# A nanobody against a lactose-specific EIIA component, swap by swap

The starting design is a 119-residue nanobody that sits across helices of the PTS system lactose-specific EIIA component from Erysipelotrichales.

Target: MDKTTELAFKLISLAGDAKSMAFEALAAARKKDFKAAEKMIQQCDEKINDAHQVQYQILTQECSGTCDVTLNFMMVHAQDHVMTTVLAKDLVEEQILLRKEISEK

Starting nanobody: EVQLVESGGGLVQPGGSLRLSCAASGFLLSILTMSWVRQAPGKGLEWVATISGSGGPTDYVDSVKGRFTISRDNAKKSLYLQMNSLRAEDTAVYYCAKLYYHTGEIRYRGQGTLVTVSS

Folding the sequences together gives this model.
């Protein structure tokens, strides 16, 4: 397995973890446990940051030493996971805010 | 009702410092990644800095790295921008903002606070 494919799998895993944490935060907010929701969102943020560090590592390797940069299907799939995760976080944030407003009525 | 109120702007000489504050009300600030954006006279909006909900991960536009520090105090529902070694090009209206990650578009912002860097 080449290095780019290994990093793509790592990206998929980190994005999946972040997405799971975002939905767990929403579940906690549904139960009015906003402390738990805050903690899960913080964990989600840490995983997204870890994913960005992997993306930077991939970019650095593709630019250093050679111009032989190859986009493969696995890396395209990995980027889809990252992008859907950032959208999911935006949506979850709006839903947690809504549930906080409702709980204060 | 969501409200963000910036303060701390003013007139300062080059090389000086200012600390901007943003007071948040009407929502759960602690879950949000928050940003400062600025608009120089006659120019478009420029992203300046971002801080995660936890206060750990931060990021800055290159032109302010090493000079500006973003921070937050979730207990006080407040966001801050410490600006050191100010330059004339930092002159702008500064806004505390929540941006969508997906697009970078502004979801919430305040009315802004003017920073003028001039001799």
């Amino acid at each position: 397995m080449d290095k780019t494919t290994e990093l793509a799998f790592k990206l998929i895993s980190l994005a999946g973890d972040a997405k799971s944490m975002a939905f767990e935060a929403l579940a906690a907010a549904r139960k009015k446990d906003f402390k738990a929701a805050e903690k899960m969102i913080q964990q989600c943020d840490e995983k997204i940051n870890d994913a960005h560090q992997v993306q930077y590592q991939i970019l650095t390797q593709e630019c250093s030493g050679t111009c032989d940069v190859t986009l493969n299907f696995m890396m395209v799939h990995a980027q889809d996971h990252v992008m859907t995760t950032v959208l999911a976080k935006d949506l979850v944030e709006e839903q947690i805010l809504l549930r906080k407003e409702i709980s204060e009525k | 009702e969501v409200q963000l109120v910036e303060s701390g702007g003013g007139l300062v000489q080059p090389g000086g410092s200012l600390r901007l504050s943003c007071a948040a009300s009407g929502f759960l600030l602690s879950i949000l990644t928050m940003s400062w954006v600025r608009q120089a006279p006659g120019k478009g909006l420029e992203w300046v800095a971002t801080i995660s909900g936890s206060g750990g991960p931060t990021d800055y536009v290159d032109s302010v790295k090493g000079r500006f520090t973003i921070s937050r105090d979730n207990a006080k529902k407040s966001l801050y921008l410490q600006m050191n070694s100010l330059r004339a090009e930092d002159t702008a209206v500064y806004y505390c903002a929540k941006l969508y990650y997906h697009t970078g578009e502004i979801r919430y912002r305040g009315q802004g606070t003017l920073v003028t860097v001039s001799s």

All structures and binding changes here are computed, and none has been checked by experiment. Numbering runs sequentially along each chain, not by an antibody scheme.

The nanobody's first binding loop, CDR1, lays Phe27, Leu28, Ile31 and Leu32 over a patch that includes target Phe34, Ile96 and Leu97. CDR2 touches target Gln42 and Asp45, while CDR3 meets the target's acidic Asp90, Glu93 and Glu94. This design is the first running best.

## 1. What does Tyr100His do in CDR3?

Result: It is predicted to bind far worse. Tyr100 rests against target Asp90, and the smaller histidine ring may be a poor substitute. The candidate cannot be placed reliably, so its contacts are unknown.

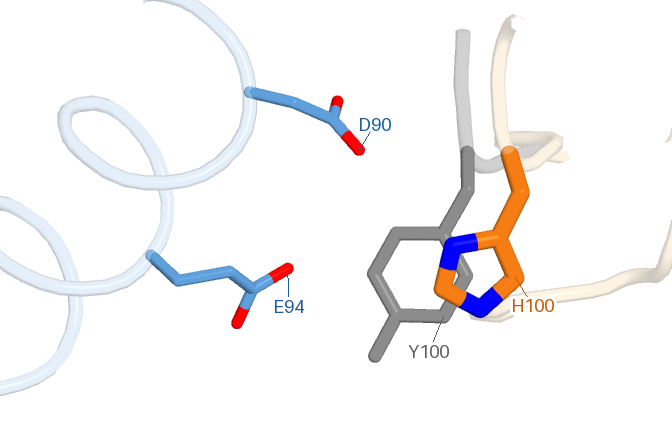
Tyr100His near target Asp90 and Glu94, with the old side chain gray, the new one orange and target residues blue. These views use one predicted model apiece and draw its polar contacts as dashes; the text counts only contacts that most of the models share.

## 2. How does Ser54Trp fare in CDR2?

Result: Predicted affinity is lower. Ser54 lies against target Gln42, where a bulky, rigid ring may be hard to fit, though there is no dependable pose to confirm this.

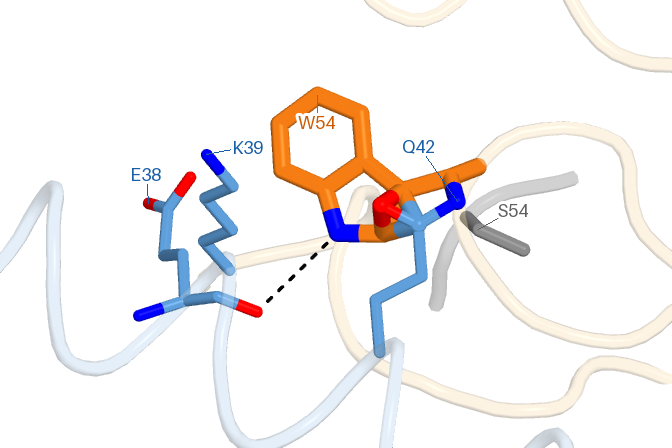
Ser54Trp near target Glu38, Lys39 and Gln42.

## 3. What about Ile31Asn/Arg107His, in CDR1 and CDR3?

Result: The pair is computed to be strongly unfavorable. Ile31 contacts target Glu38, Ile96 and Leu97, and Arg107 forms a salt bridge with target Glu94. Losing either hydrophobic surface or positive charge could matter, but the new arrangement is uncertain.

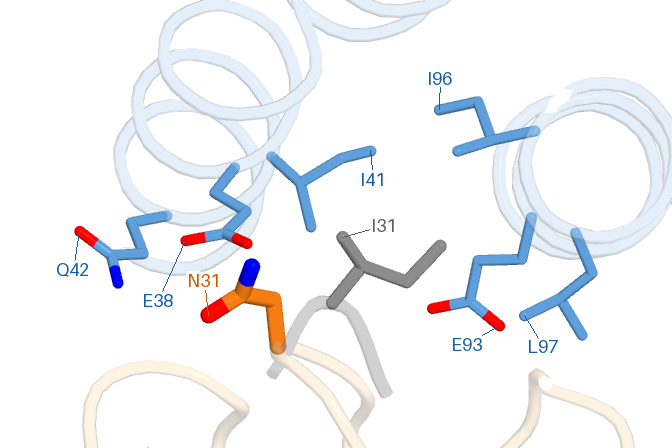
Ile31Asn overlaid on the earlier pose, near target Glu38, Ile96 and Leu97.

## 4. What follows from Leu28Val/Tyr101Pro?

Result: Predicted binding is reduced. Leu28 touches target Phe34, Glu38 and Lys100, while Tyr101 touches target Val86 and hydrogen-bonds through its backbone to target Asp90. Valine has less reach and proline lacks a backbone NH, so either might be responsible. No trustworthy pose emerges.

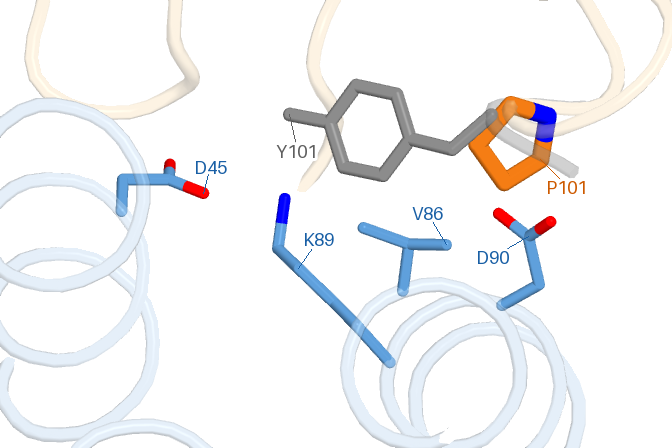
Tyr101Pro overlaid on the earlier pose, near target Val86 and Asp90.

## 5. Does Leu32Asn/Tyr100Asn change the picture?

Result: Predicted binding is essentially unchanged, and the start remains the running best. Position 32 trades packing against target Glu93 and Leu97 for hydrogen bonds to target Lys89 and Glu93, while Asn100 finds no steady partner. The nanobody shifts, losing CDR3's backbone bonds to target Asp90 but gaining one from Leu28 to target Glu93. These changes may cancel.

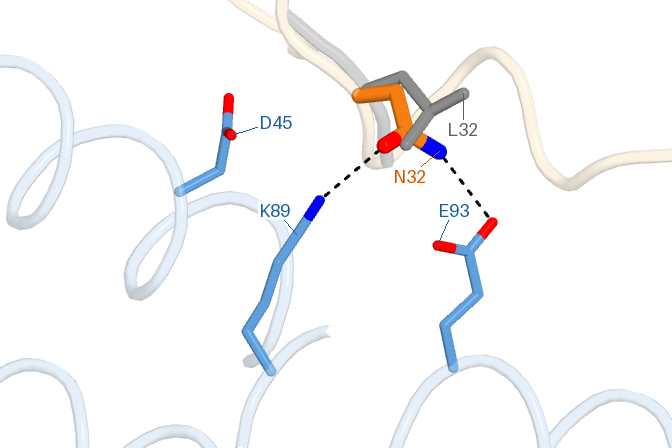
Leu32Asn near target Lys89 and Glu93, with the old binder overlaid on the new pose.

## 6. What do the two tyrosines of Leu28Tyr/Ser54Tyr do?

Result: They are predicted to impair binding. Rings replace the leucine beside target Phe34 and the serine beside target Gln42, and the pose becomes uncertain. As with Ser54Trp, position 54 may dislike an aromatic, though neither swap is isolated here.

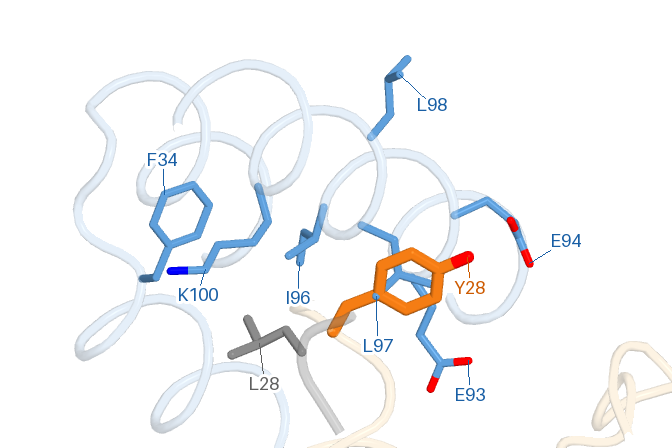
Leu28Tyr overlaid on the earlier pose, near target Phe34, Leu97 and Lys100.

## 7. How does Leu32Val/Tyr101Trp compare?

Result: This candidate is predicted to bind worse. It shortens the side chain facing target Glu93 and Leu97 and enlarges the one against target Val86. Without a reliable placement, the cause stays open.

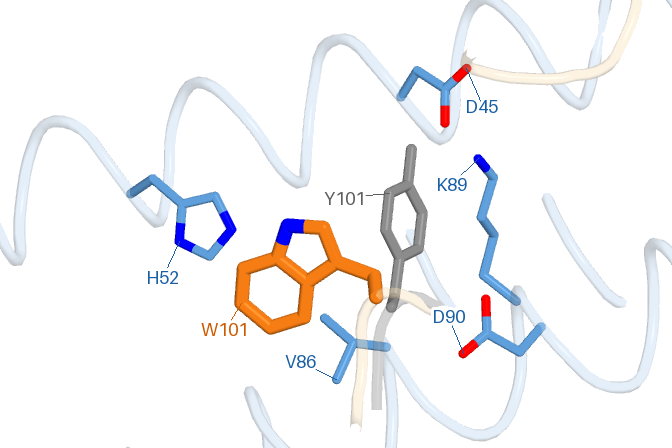
Tyr101Trp near target Val86, Lys89 and Asp90.

## 8. What happens with Leu28Trp/Gly53His?

Result: Predicted affinity is about the same. Trp28 keeps the leucine's partners and adds target Ile96. In CDR2, where glycine only grazes target Asp45, His53 hydrogen-bonds to it and touches target Gln42. Phe27 loses target Leu97, however, and the added contacts bring no clear gain. Neither swap is kept.

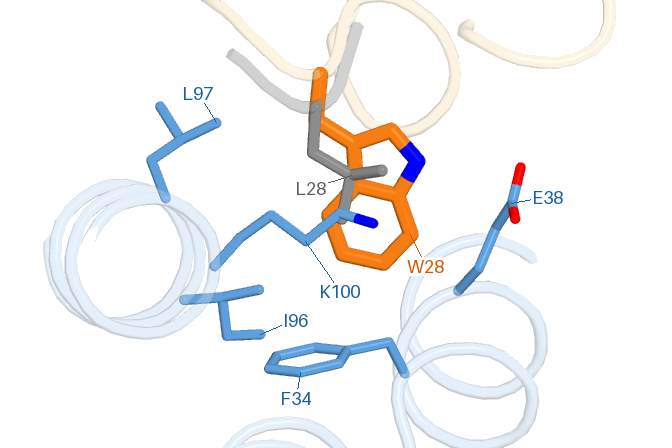
Leu28Trp near target Phe34, Glu38, Ile96 and Lys100.

## 9. What is the effect of Thr33Tyr in CDR1?

Result: The swap is computed to be roughly neutral and is not carried forward. A hydrogen bond to target Lys89 gives way to packing against target Asp45, and His102 gains contact with target Asp90. It looks like an even trade.

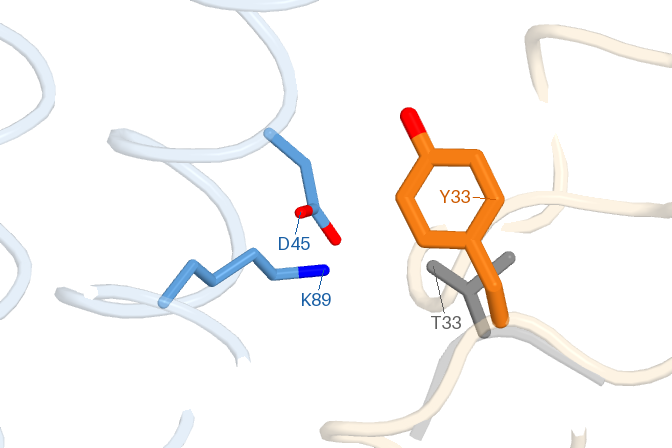
Thr33Tyr near target Asp45 and Lys89.

## 10. How does CDR3 take Tyr100Arg/His102Asn?

Result: Predicted binding is sharply reduced. Both original residues engage target Asp90, Tyr100 by packing and His102 through its backbone. Arginine might seem suited to this acidic surface, but no convincing pose forms, suggesting that opposite charge alone is not enough.

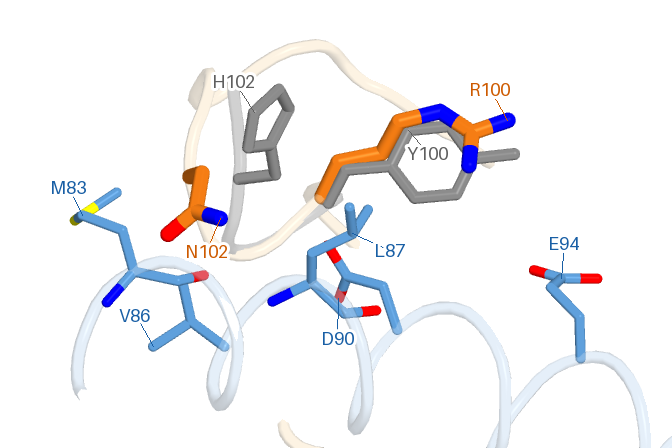
Tyr100Arg/His102Asn overlaid on the earlier pose, near target Val86, Asp90 and Glu94.

## 11. Where does Leu32Val/Pro57His land?

Result: Predicted binding is about level, so the running best stays. Val32 loses target Leu97 and only brushes target Glu93. In CDR2, His57 turns proline's faint contact with target Asn49 into a hydrogen bond and also meets target Glu46, perhaps offsetting the loss.

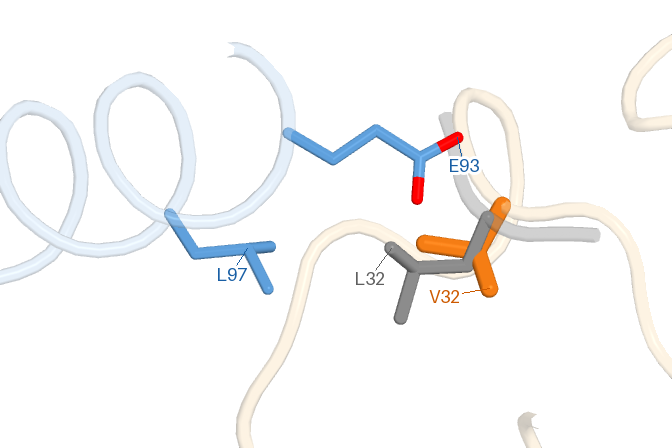
Leu32Val near target Glu93 and Leu97.

## 12. What does Tyr101Met do in CDR3?

Result: It is predicted to bind better and becomes the running best. Met101 gives up the ring's contact with target Val86 but keeps the backbone bond to target Asp90. Tyr100 now reaches target Glu94, and His102 adds packing and a hydrogen bond to target Asp90. A flexible side chain may let these neighbors settle.

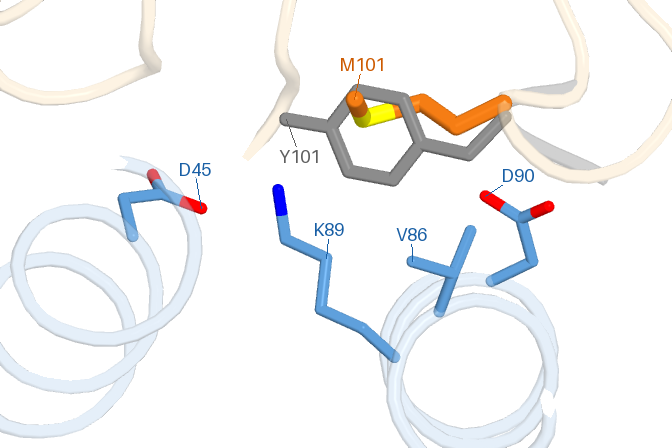
Tyr101Met near target Val86, Lys89 and Asp90.

## 13. What about Ser30Arg/Tyr100Gln?

Result: Predicted affinity is lower. In CDR1, Arg30 replaces a hydrogen bond to target Glu38 with a salt bridge, but Gln100 loses most of the tyrosine's contact with target Asp90 and Glu94. The pose shifts, and Thr33 loses its bond to target Lys89. The losses seem to outweigh both the bridge and new packing by Phe27.

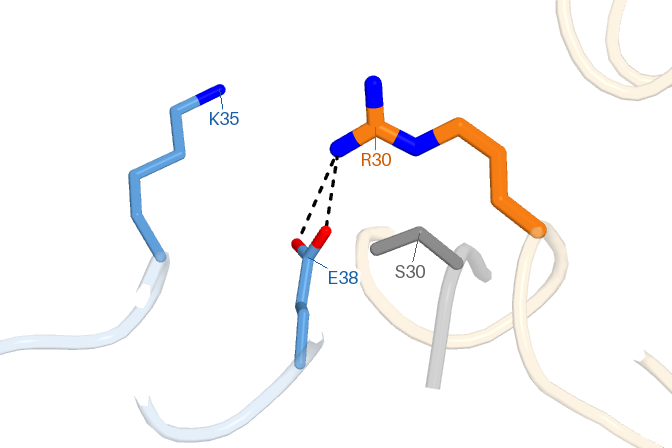
Ser30Arg near target Lys35 and Glu38.

## 14. How does Ser54Arg/Tyr108Ser fare?

Result: The pair is computed to be favorable, and both swaps join Met101 in the running best. Arg54 keeps serine's contact with target Gln42, adds a backbone bond to it and forms a salt bridge with target Glu38. In CDR3, Ser108 gives up only glancing contact with target Glu94 and Leu97. The bridge is a plausible contributor, but the swaps arrive together.

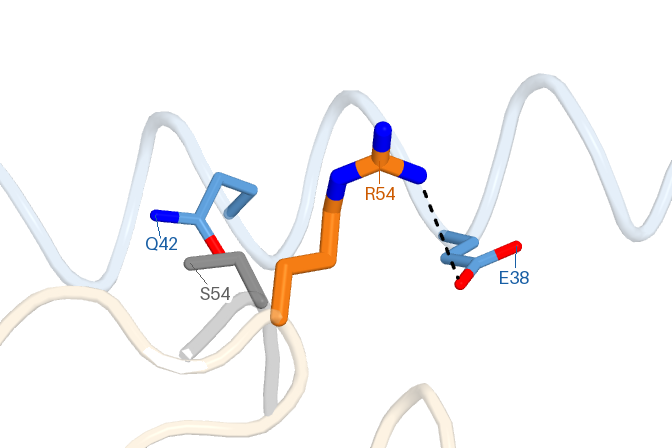
Ser54Arg near target Glu38 and Gln42.

## 15. What follows from Ile31Gly/Pro57Ser?

Result: Predicted binding is improved, and both swaps enter the running best. Position 31 stops packing against target Glu38 and Ile96, and as the nanobody shifts, Phe27 takes up both, along with target Phe34. Position 57 moves from touching target Asn49 to hydrogen-bonding with target Gln53. Either swap could loosen its loop enough to allow this reseating.

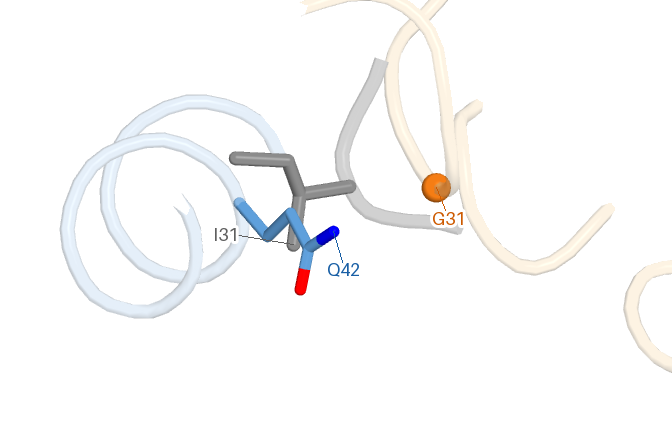
Ile31Gly near target Gln42, with the old binder overlaid on the new pose.

## 16. What happens on reversing a swap with Arg54Ser?

Result: Predicted binding is essentially unchanged, and Arg54 stays. In the shifted pose, its salt bridge is with target Glu46. Serine hydrogen-bonds to that same residue, although Ser57 loses target Gln53. The charge at position 54 appears dispensable in this setting.

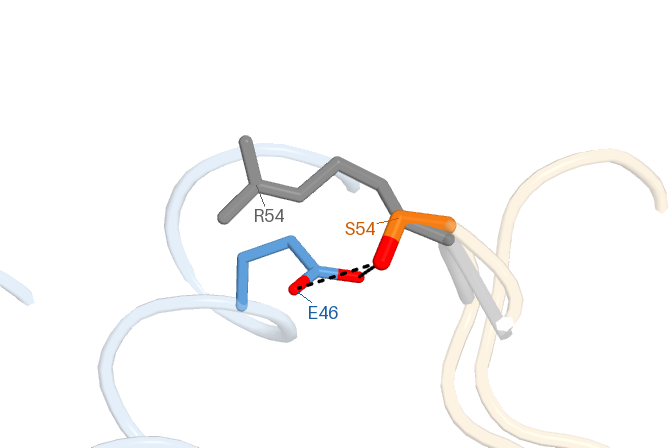
Arg54Ser near target Glu46.

## 17. What happens on reversing a swap with Met101Tyr?

Result: This candidate is predicted to bind far worse. Met101 now nestles against target Ile48 and Lys89 while keeping its backbone bond to target Asp90. A rigid ring may not fit that space, though the tyrosine version cannot be positioned with confidence.

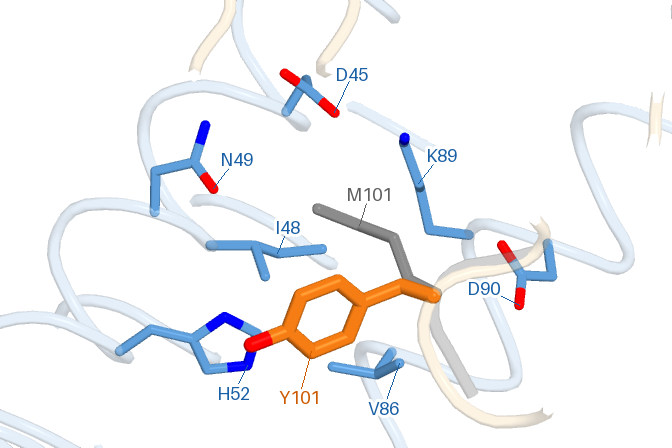
Met101Tyr overlaid on the earlier pose, near target Ile48, Lys89 and Asp90.

## 18. How does CDR1 take Gly31Asp/Leu32Ser?

Result: The pair is predicted to impair binding severely, and its pose is unresolved. Gly31 skims target Gln42 and Asp45, and Leu32 presses against both and target Ile41. Aspartate may be repelled by the acidic helix, while serine probably sacrifices packing.

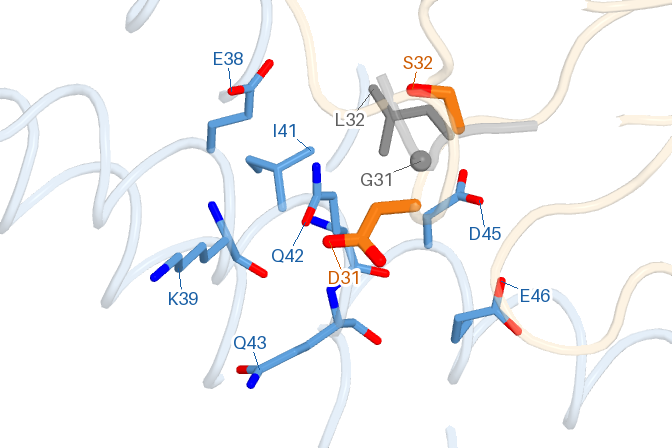
Gly31Asp/Leu32Ser overlaid on the earlier pose, near target Ile41, Gln42 and Asp45.

## 19. What is the effect of Leu32Tyr/Met101Asp?

Result: Predicted affinity is far lower, with no reliable pose. Tyr32 may crowd the leucine's site by target Ile41, and Asp101 would put an acid where methionine meets target Ile48 and Asp90. Either could explain the drop.

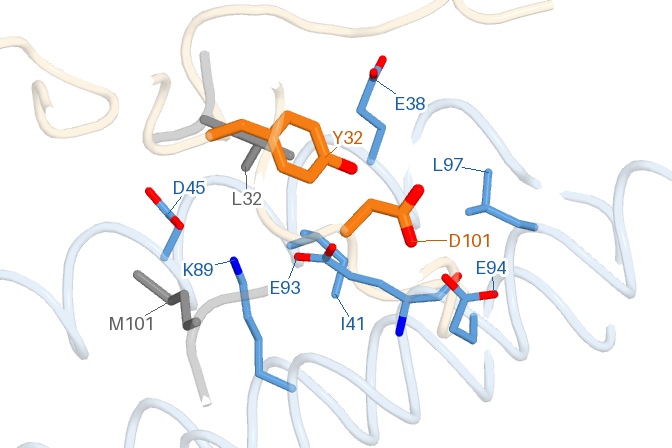
Leu32Tyr/Met101Asp overlaid on the earlier pose, near target Ile41, Asp45, Lys89 and Glu93.

## The best design and what this target wants

Candidate 15, carrying Ile31Gly/Ser54Arg/Pro57Ser/Tyr101Met/Tyr108Ser, finishes as the best of the series and is predicted to bind far better than the start.

Final nanobody: EVQLVESGGGLVQPGGSLRLSCAASGFLLSGLTMSWVRQAPGKGLEWVATISGRGGSTDYVDSVKGRFTISRDNAKKSLYLQMNSLRAEDTAVYYCAKLYMHTGEIRSRGQGTLVTVSS

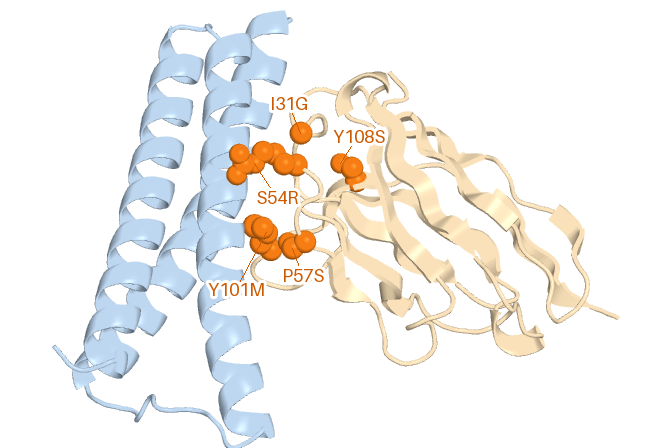
The final complex, with the target pale blue, the binder pale orange and side chains that differ from the start as orange spheres.

The predictions favor hydrophobic side chains in CDR1, with Phe27 and Leu28 covering the patch around target Ile96 and Leu97, and Leu32 against target Ile41. Small residues at 31 and 57 are favored as a pair. Polar groups suit the stretch from target Gln42 to Gln53, and position 54 accepts arginine or serine.

In CDR3, the clearest single preference is flexible, nonpolar methionine over tyrosine at 101. Tyr100 and His102 flank it and hold target Asp90, while Lys98 and Arg107 supply positive partners for target Glu93.

The predictions argue against large aromatics at 54 and histidine at 100 and, from paired swaps only, against acids at 31 or 101. Extra contacts alone do not ensure higher predicted affinity, so each swap is best judged by how the whole nanobody sits afterward.